The surface in question is a helical face of a RelE/ParE family toxin from Bacteroidota, the toxin half of a type II toxin-antitoxin system. It offers greasy side chains, with acidic and polar ones alongside. The binder was a nanobody, and all three of its CDR loops reached this face. Both the structures and the outcomes below were computed: a scoring model judged model-built interfaces, and nothing was measured.

Target sequence: MRYKLIIQPEVFEDIQQGIDWYNSRQKGLGKRFFNAVQHEYKTLRVNPGFQVRYDEVKCLPVKKFPYMIHYYINEESKTVVIMGVINTYLNPSIWEKRTGKIN
Starting nanobody: QVQLQESGGGLVQPGGSLRLSCAASGSLLSYAKMGWYRQAPGKQREQVATIFQFGMIYYADSVKGRFTISRDNAKNTVYLQMNSLKPEDTAVYYCNARSSRGPGGGDRSWGQGTQVTVSS

A model of the two together, with the target as the first chain:
């Protein structure tokens, strides 16, 4: 059974910020970053069960990039809600603010 | 700095349609994002729809399924197709763009706005 993905509005900005950063480092690297995130979405649709970083929030590393996808699972609706795509080394208070809206 | 010009606003009956246009002074490929905001009298400006790179698109919940953002790179223009319009959609609609140059983003620009009025 596949899960439906719902992407929170803040995530589009997270991804675009990453694209801008990687394009500033090397032409075309932003697209590689974008593709890496999209690849991880495939995993979340099939097998979202990964380590919890905050109470009910889970994290999935983005392969080859120092980013994590933050998400939670609504089993009643079979939905994975993407809360953030955050650089691993950024301030965790951003994650706490977003996760406080789950309940 | 980017120059943006909106057009296509007007008066329309509930259930009607309008298409807004935002012509940009440069190539759309140089923008990290472009989109539409709106502001009704006495309310804060709110994001309506935004097109990012690589086909990512955001819509506000209030417009999902009714509005469609698109772009025409040959004309350097972003469109907002607005269907099934409601009185609650009445506002001044603004085009906004941010360039894709450098970390932390590039310059941000706003258009002058175009009035959309939905009234019976």
């Amino acid at each position: 059974m596949r899960y439906k993905l719902i992407i929170q509005p803040e995530v589009f900005e997270d991804i675009q910020q990453g694209i801008d950063w990687y394009n500033s480092r090397q032409k075309g690297l932003g697209k590689r970053f974008f593709n890496a995130v999209q690849h991880e979405y495939k995993t979340l649709r099939v097998n979202p069960g990964f380590q919890v970083r905050y109470d009910e929030v889970k994290c999935l590393p983005v392969k080859k990039f120092p980013y994590m996808i933050h998400y939670y699972i609504n089993e009643e609706s079979k939905t994975v809600v993407i809360m953030g795509v955050i650089n691993t080394y950024l301030n965790p208070s951003i994650w706490e603010k977003r996760t406080g809206k789950i309940n | 700095q980017v120059q943006l010009q909106e057009s296509g606003g007007g008066l329309v009956q509930p259930g009607g349609s309008l298409r807004l246009s935002c012509a940009a002074s440069g190539s759309l490929l140089s923008y990290a994002k472009m989109g539409w905001y709106r502001q009704a009298p006495g309310k804060q400006r709110e994001q309506v729809a935004t097109i990012f790179q690589f086909g990512m698109i955001y819509y506000a919940d209030s417009v999902k399924g009714r509005f469609t953002i698109s772009r025409d790179n040959a004309k350097n223009t972003v469109y907002l197709q607005m269907n099934s319009l409601k009185p609650e959609d009445t506002a001044v609609y603004y085009c906004n763009a941010r360039s894709s140059r450098g970390p932390g983003g590039g310059d941000r620009s706003w258009g002058q706005g175009t009035q959309v009025t939905v009234s019976s």

Numbering ran sequentially along each chain. In the starting model, the nanobody's CDR2 covered the greasy part of the target. F52 lay on F12, E13 and Q16; F54 on I19, G30, K31 and F34; M56 on F12, I15 and F34; and Y58 on P9 and F12. Q53 hydrogen-bonded to Q16 through both its backbone and its side chain. From CDR1, A32 touched Q16 and K33 formed a salt bridge with E13. From CDR3, R98 paired with D20 and P103 rested on W21 and S24.

## Variant 1: F52→Y

The edit fell in the middle of CDR2, where the binder's F52 packed against the target's F12, E13 and Q16. It kept the aromatic ring and added a hydroxyl.

The F52→Y variant's predicted affinity rose above that of the starting design, and Y52 was carried forward. The new side chain held all three contacts and gained a hydrogen bond to E13. A polar group beside an acidic residue probably accounts for the gain.

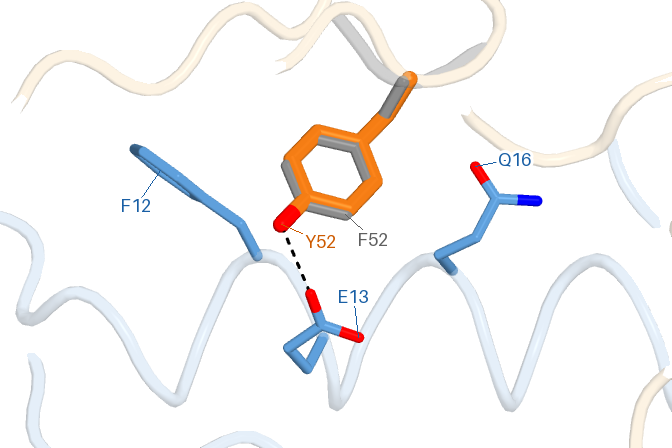
Close-up of F52→Y, with the old side chain in gray, the new one in orange and the target's F12, E13 and Q16 in blue. In every panel, a dashed line is a polar contact in that particular model; a bond that most other predictions lack is treated as absent in the text.

## Variant 2: F54→T

The binder's F54, also in CDR2, lay across the target's I19, G30, K31 and F34. The edit put a small, polar threonine there.

Carrying F54→T, the binder was predicted to form a far weaker interaction than the incumbent's, so F54 stayed. The model could not place this variant reliably, so its contacts are unknown. Threonine is probably too small to cover what the ring had covered.

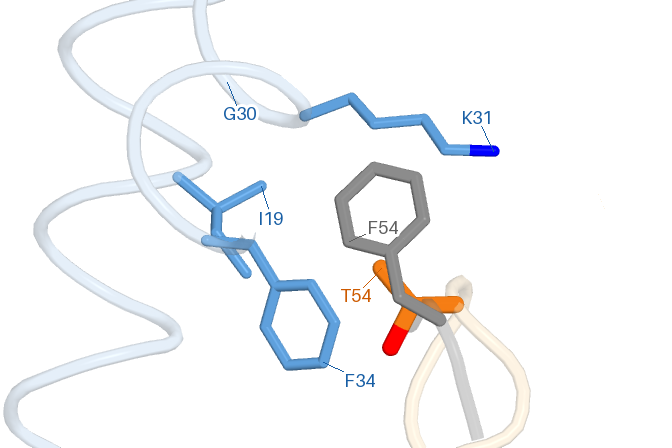
Close-up of F54→T, the variant laid onto the earlier design's pose, with the target's I19, G30, K31 and F34.

## Variant 3: I57→W

I57 sat near the end of CDR2 and only grazed the target's F12. The edit introduced a much larger aromatic side chain.

What I57→W produced, where the target was concerned, was much weaker predicted binding, and I57 was kept. W57 still did no more than graze F12, so the contacts do not explain the size of the drop. Tryptophan's bulk may have fitted poorly at this position.

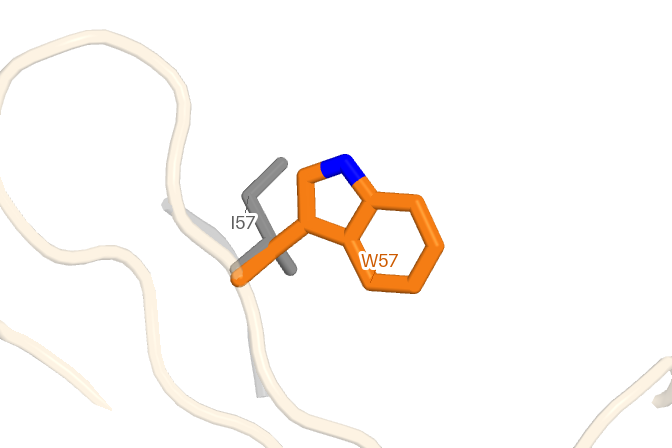
Close-up of I57→W, with no target residue close enough to be drawn.

## Variant 4: F54→Y

This edit returned to F54 and its contacts with the target's I19, G30, K31 and F34, this time keeping the ring and adding a hydroxyl.

With F54→Y, the binder appeared, by prediction, to bind the target more tightly. Y54 joined Y52 in the incumbent. It kept all four packing contacts and gained a hydrogen bond to the target's N23, the likely source of the improvement.

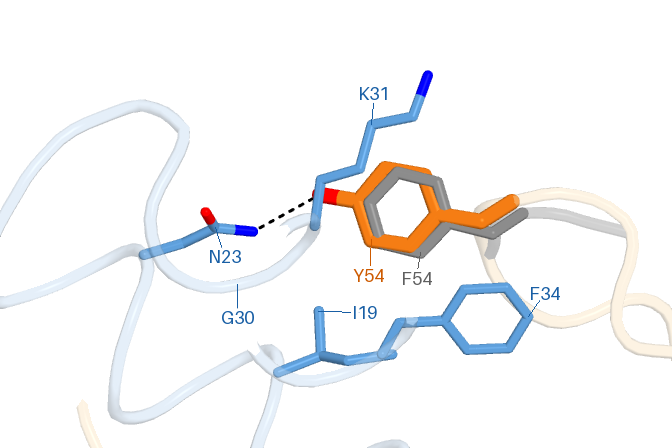
Close-up of F54→Y, with the target's I19, N23, G30, K31 and F34.

## Variant 5: Y52→M

The incumbent's Y52 packed on the target's F12, E13 and Q16 and hydrogen-bonded to E13. The edit replaced it with a flexible, nonpolar methionine.

The Y52→M variant's predicted affinity sank far below the incumbent's, and Y52 remained. No dependable placement emerged, so the new contacts cannot be read. Methionine has neither the ring nor the hydroxyl, and losing both probably hurt.

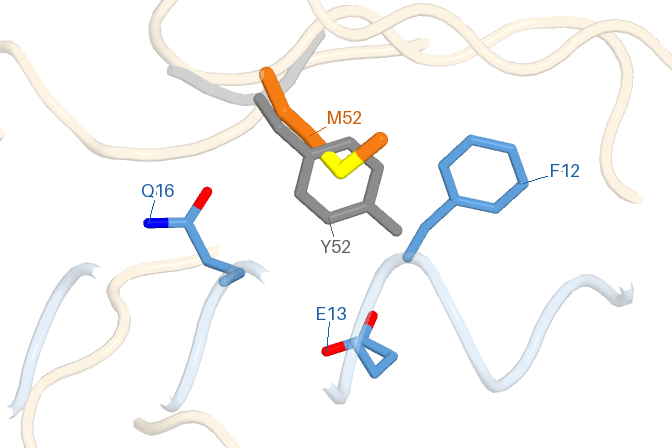
Close-up of Y52→M, with the target's F12, E13 and Q16.

## Variant 6: Q53→Y, Y54→H, M56→P, I57→V

Four neighbouring CDR2 residues changed together. Q53 had hydrogen-bonded to the target's Q16, Y54 had packed on I19, G30, K31 and F34 and bonded to N23, M56 had covered F12, I15 and F34, and I57 had grazed F12.

Carrying this set, the binder was predicted to interact far more weakly than the incumbent, and none of the edits was kept. The modelled interface was too uncertain to interpret. Proline's rigidity may have disturbed the loop, but the set does not show which edit did the harm.

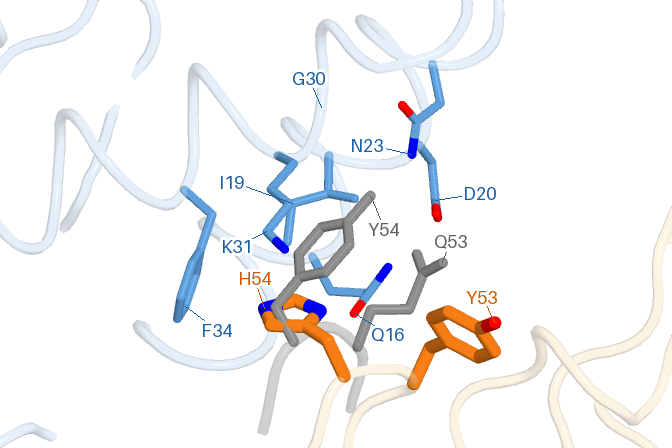
Close-up of Q53→Y and Y54→H, the variant laid onto the earlier design's pose, with the target's Q16, I19, D20, N23, G30, K31 and F34.

## Variant 7: Y58→V

Y58, at the far end of CDR2, packed on the target's P9 and F12. Valine is nonpolar too, but much smaller.

What Y58→V produced was weaker predicted binding to the target, so Y58 stayed. V58 still met F12 but no longer reached P9. Elsewhere, Y54 lost its hydrogen bond to N23 and its contact with G30. The smaller side chain probably left part of the greasy patch uncovered.

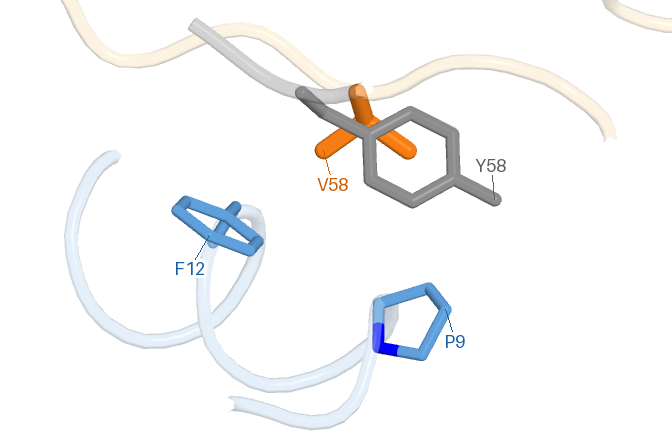
Close-up of Y58→V, with the target's P9 and F12.

## Variant 8: P103→R

In the incumbent, the CDR3 residue P103 packed on the target's W21. The edit exchanged it for a long, positively charged arginine.

With P103→R, the binder appeared to bind about as tightly as the incumbent, by prediction, and P103 was retained. R103 left W21 and merely brushed S24, while the binder's K33 gained packing on E13. The small loss and small gain may have cancelled out.

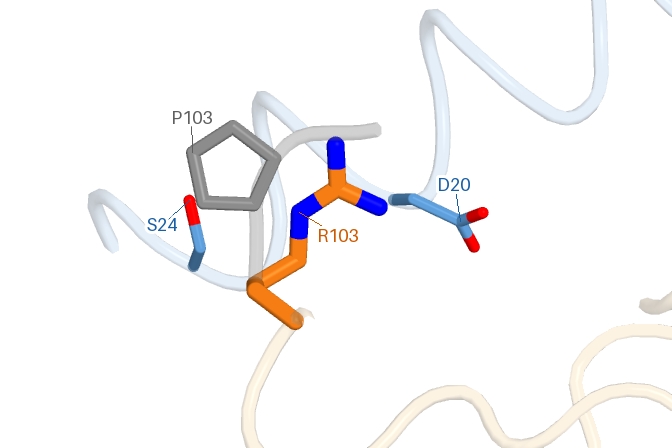
Close-up of P103→R, the old binder laid onto the new pose, with the target's D20 and S24.

## Variant 9: Y54→M

Y54 packed on the target's I19, G30, K31 and F34 and hydrogen-bonded to N23. Methionine offered a nonpolar chain without a ring or hydroxyl.

The Y54→M variant's predicted affinity sank below the incumbent's, and Y54 was kept. M54 still covered I19, K31 and F34 but lost G30 and N23. Q53's backbone bond to Q16 and R98's salt bridge with D20 also disappeared, though S100 gained a hydrogen bond to D20. The lost polar and charged contacts probably outweighed that gain.

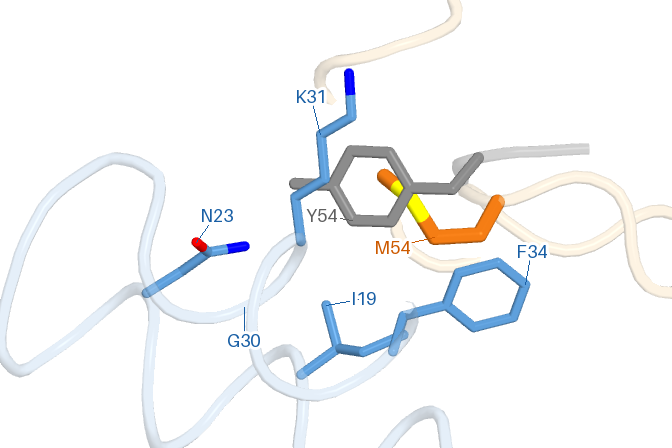
Close-up of Y54→M, with the target's I19, N23, G30, K31 and F34.

## Variant 10: Y52→L, Y58→R, R98→N, G105→Q

Two CDR2 and two CDR3 residues changed at once. Y52 had packed on the target's F12, E13 and Q16 and bonded to E13; Y58 had covered P9 and F12; R98 had paired with D20; and G105 had just touched D20.

Carrying these edits, the binder was predicted to form a far weaker interaction than the incumbent's, and all four were dropped. The model gave no trustworthy arrangement. Together the edits removed two aromatic rings and a positive charge, a plausible cause that cannot be divided among them.

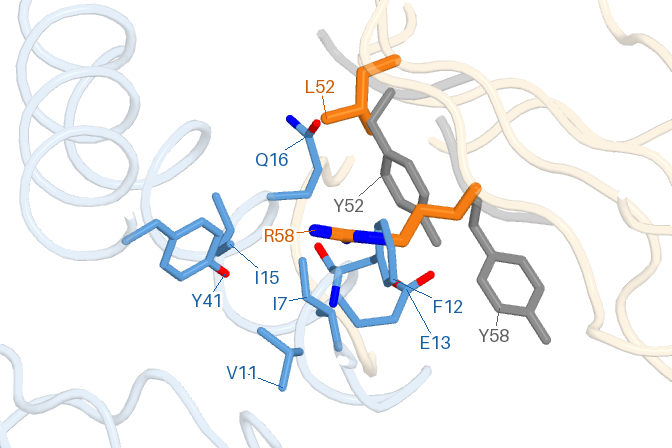
Close-up of Y52→L and Y58→R, the variant laid onto the earlier design's pose, with the target's I7, V11, F12, E13, I15, Q16 and Y41.

## Variant 11: M34→I, S100→P, R101→S, P103→R

M34, in CDR1, and R101, in CDR3, had no steady contact with the target. S100 grazed D20, and P103 packed on W21.

What this set produced, where the target was concerned, was tighter predicted binding. I34, P100, S101 and R103 all entered the incumbent. The backbone at S101 now hydrogen-bonded to the target's Q17 and D20, R98 added a salt bridge with E13, and K33 packed on E13. R103 only brushed Q17. The extra polar and charged contacts probably helped, but the credit belongs to the set; P103→R alone had made little difference earlier.

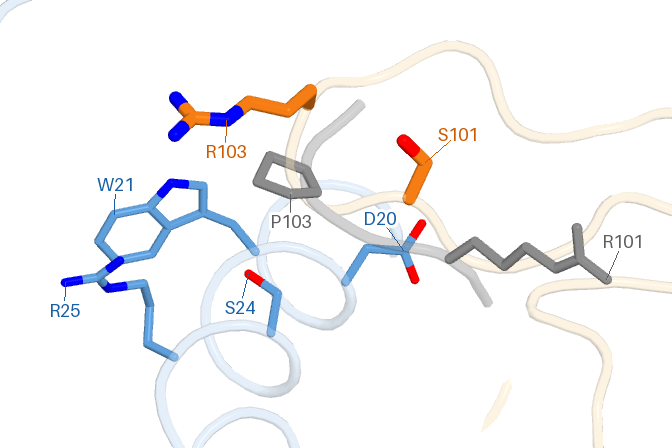
Close-up of R101→S and P103→R, with the target's D20, W21, S24 and R25.

## Variant 12: Y58→L, S101→H, G102→I, R103→Y

Y58 packed on the target's P9 and F12, and S101 bonded through its backbone to Q17 and D20. G102 grazed Q17, D20, W21 and S24, while R103 grazed Q17.

With these edits, the binder appeared, by prediction, to bind less tightly, and the incumbent stood. L58 kept both of its contacts, and I102 gained packing on W21 and S24 plus a backbone bond to Q17. H101 kept only the backbone bond to D20, however, and R98 lost its salt bridge there. K33's packing on E13 and M56's on Q16 went too. Added greasy contact probably did not make up for the lost charge pairing.

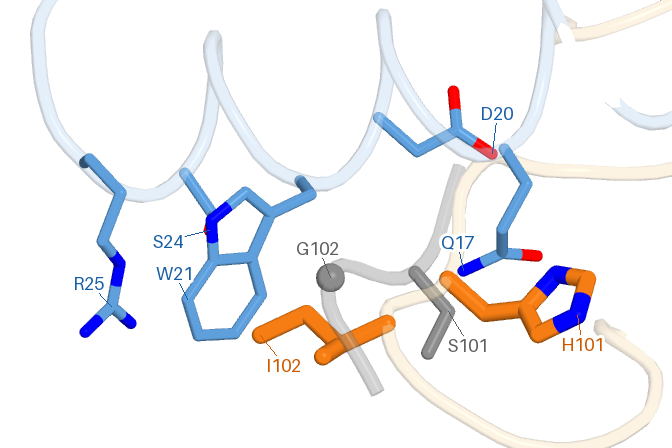
Close-up of S101→H and G102→I, with the target's Q17, D20, W21, S24 and R25.

## Variant 13: Q53→T

Q53 packed on the target's Q16 and hydrogen-bonded to it through both backbone and side chain. Threonine is shorter but still polar.

The Q53→T variant's predicted affinity sank below the incumbent's, so Q53 stayed. T53 preserved both kinds of hydrogen bond but packed on I19 instead of Q16. Y54 gained a bond to the backbone of K31, while K33's packing on E13, M56's on Q16 and R98's salt bridge with E13 were lost. The shorter side chain probably supported the surrounding contacts less well.

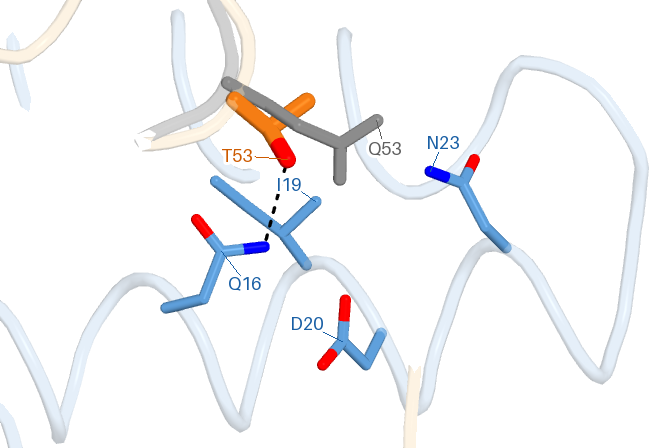
Close-up of Q53→T, with the target's Q16, I19, D20 and N23.

## Variant 14: Y52→W, Y54→V, M56→S, Y58→K

All four main greasy contacts of CDR2 changed. Y52 had met the target's F12, E13 and Q16; Y54 had met I19, G30, K31, F34 and N23; M56 had covered F12, I15, Q16 and F34; and Y58 had covered P9 and F12.

Carrying this set, the binder was predicted to interact far more weakly than the incumbent, which was left unchanged. The pose was not reliable enough to yield contacts. Less greasy cover probably mattered, though no single edit can be blamed.

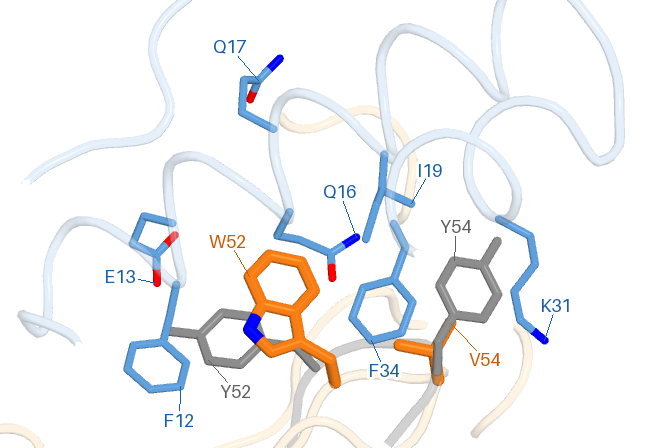
Close-up of Y52→W and Y54→V, the variant laid onto the earlier design's pose, with the target's F12, E13, Q16, Q17, I19, K31 and F34.

## Variant 15: Y52→T

Y52 was again packed on the target's F12, E13 and Q16, with its hydrogen bond to E13. Threonine kept a hydroxyl but not the ring.

What Y52→T produced was much weaker predicted binding to the target, and Y52 was retained. No firm pose was obtained. A hydroxyl without an aromatic ring was probably not enough here.

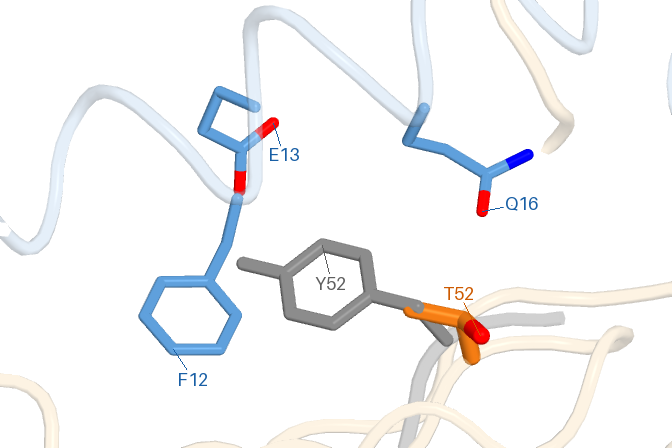
Close-up of Y52→T, the variant laid onto the earlier design's pose, with the target's F12, E13 and Q16.

## Variant 16: Y52→S, Y54→M, I57→H, R98→T

Y52 and Y54 supplied packing and hydrogen bonds to the target's E13 and N23, I57 grazed F12, and R98 held salt bridges with E13 and D20.

With these edits, the binder appeared, by prediction, to bind far less tightly, and none was adopted. The model again left the contacts unresolved. Two rings and a positive charge had gone, a likely but inseparable cause.

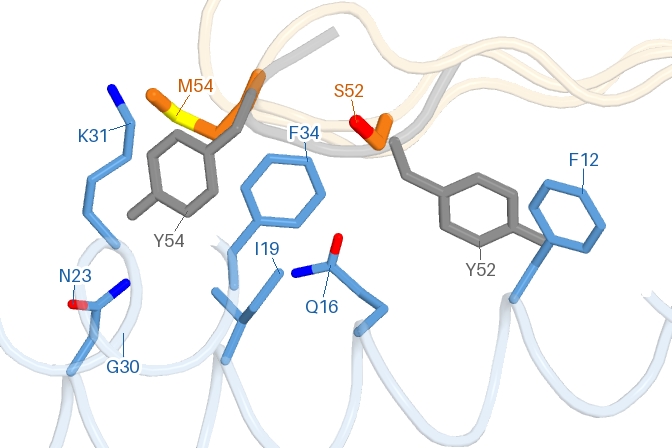
Close-up of Y52→S and Y54→M, the variant laid onto the earlier design's pose, with the target's F12, Q16, I19, N23, G30, K31 and F34.

## Variant 17: K33→S, M56→L, R98→T, S101→R

K33 and R98 formed salt bridges with the target's E13, and R98 also paired with D20. M56 packed on F12, I15, Q16 and F34, while S101's backbone bonded to Q17 and D20.

This variant's predicted affinity sank far below the incumbent's, and all four edits were discarded. S33 and T98 made no steady contact. L56 lost only Q16; R101 packed on Q17 but kept just the backbone bond to D20, and P100 packed on D20. Loss of both positive charges opposite acidic residues is the likeliest reason, though the edits were not separated.

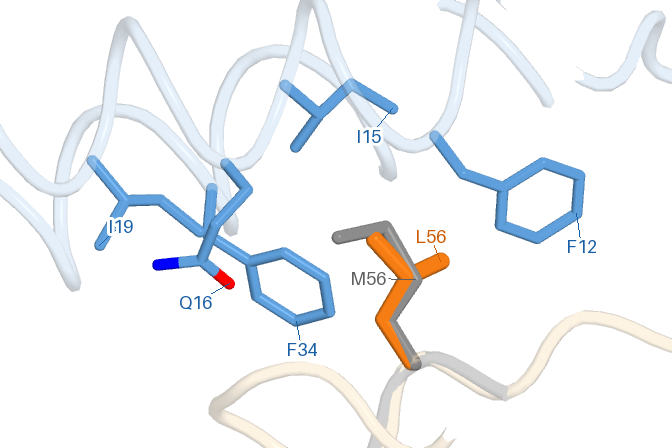
Close-up of M56→L, with the target's F12, I15, Q16, I19 and F34.

## Variant 18: S99→T

S99, in CDR3, had no steady contact with the target. The edit added one methyl group.

Carrying S99→T, the binder was predicted to form an interaction that matched the incumbent's, and S99 was kept. T99 also made no steady contact. P100 gained packing on D20 while M56 lost Q16, which fits a near-neutral result.

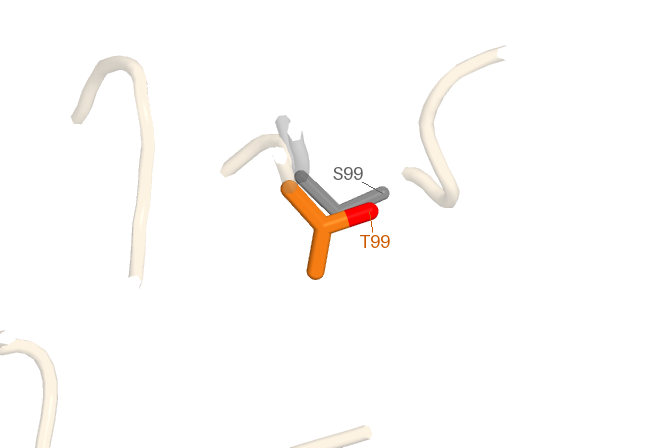
Close-up of S99→T, with no target residue close enough to be drawn.

## The resulting design

The best design overall was variant 11, carrying F52→Y, F54→Y, M34→I, S100→P, R101→S and P103→R. Its predicted binding was far stronger than the starting design's, and its interface was modelled with confidence.

Final nanobody: QVQLQESGGGLVQPGGSLRLSCAASGSLLSYAKIGWYRQAPGKQREQVATIYQYGMIYYADSVKGRFTISRDNAKNTVYLQMNSLKPEDTAVYYCNARSPSGRGGGDRSWGQGTQVTVSS

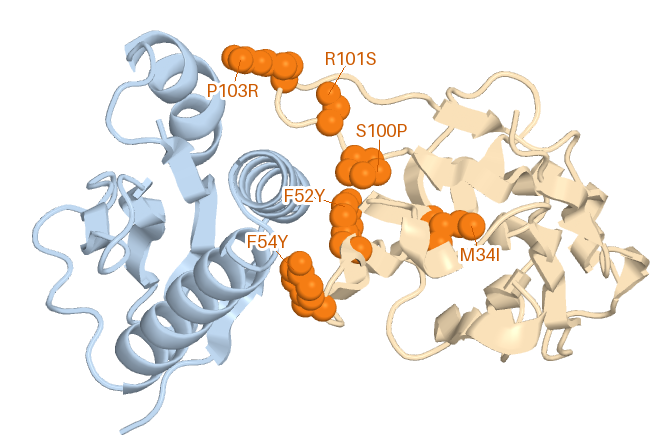
The whole final complex, with the target in pale blue, the binder in pale orange and the side chains that differ from the start as orange spheres.

## What this surface wants

The predictions favor tyrosine at binder positions 52 and 54: a ring over the target's greasy residues, with a hydroxyl near E13 or N23. Phenylalanine served less well at both. Methionine and threonine at 52, and threonine at 54, cost a great deal; methionine at 54 cost less. Tryptophan at 52 failed only within a set, so it remains unsettled.

Position 58 favored tyrosine over P9 and F12. Valine was worse alone, while leucine, arginine and lysine appeared only in losing sets. Q53 suited Q16 better than threonine did. M56 is best left alone, though its replacements were never tested singly, and I57 should not become tryptophan.

Positive charge at 33 and 98, facing E13 and D20, also looks worth keeping, although every test of its removal included other edits. In CDR3, the backbone bonds from position 101 to Q17 and D20 accompanied the last improvement, but serine's own share is unknown. Positions 99 and 103 tolerated the single changes tried. Above all, the predictions warn against trading the CDR2 rings for small or flexible side chains.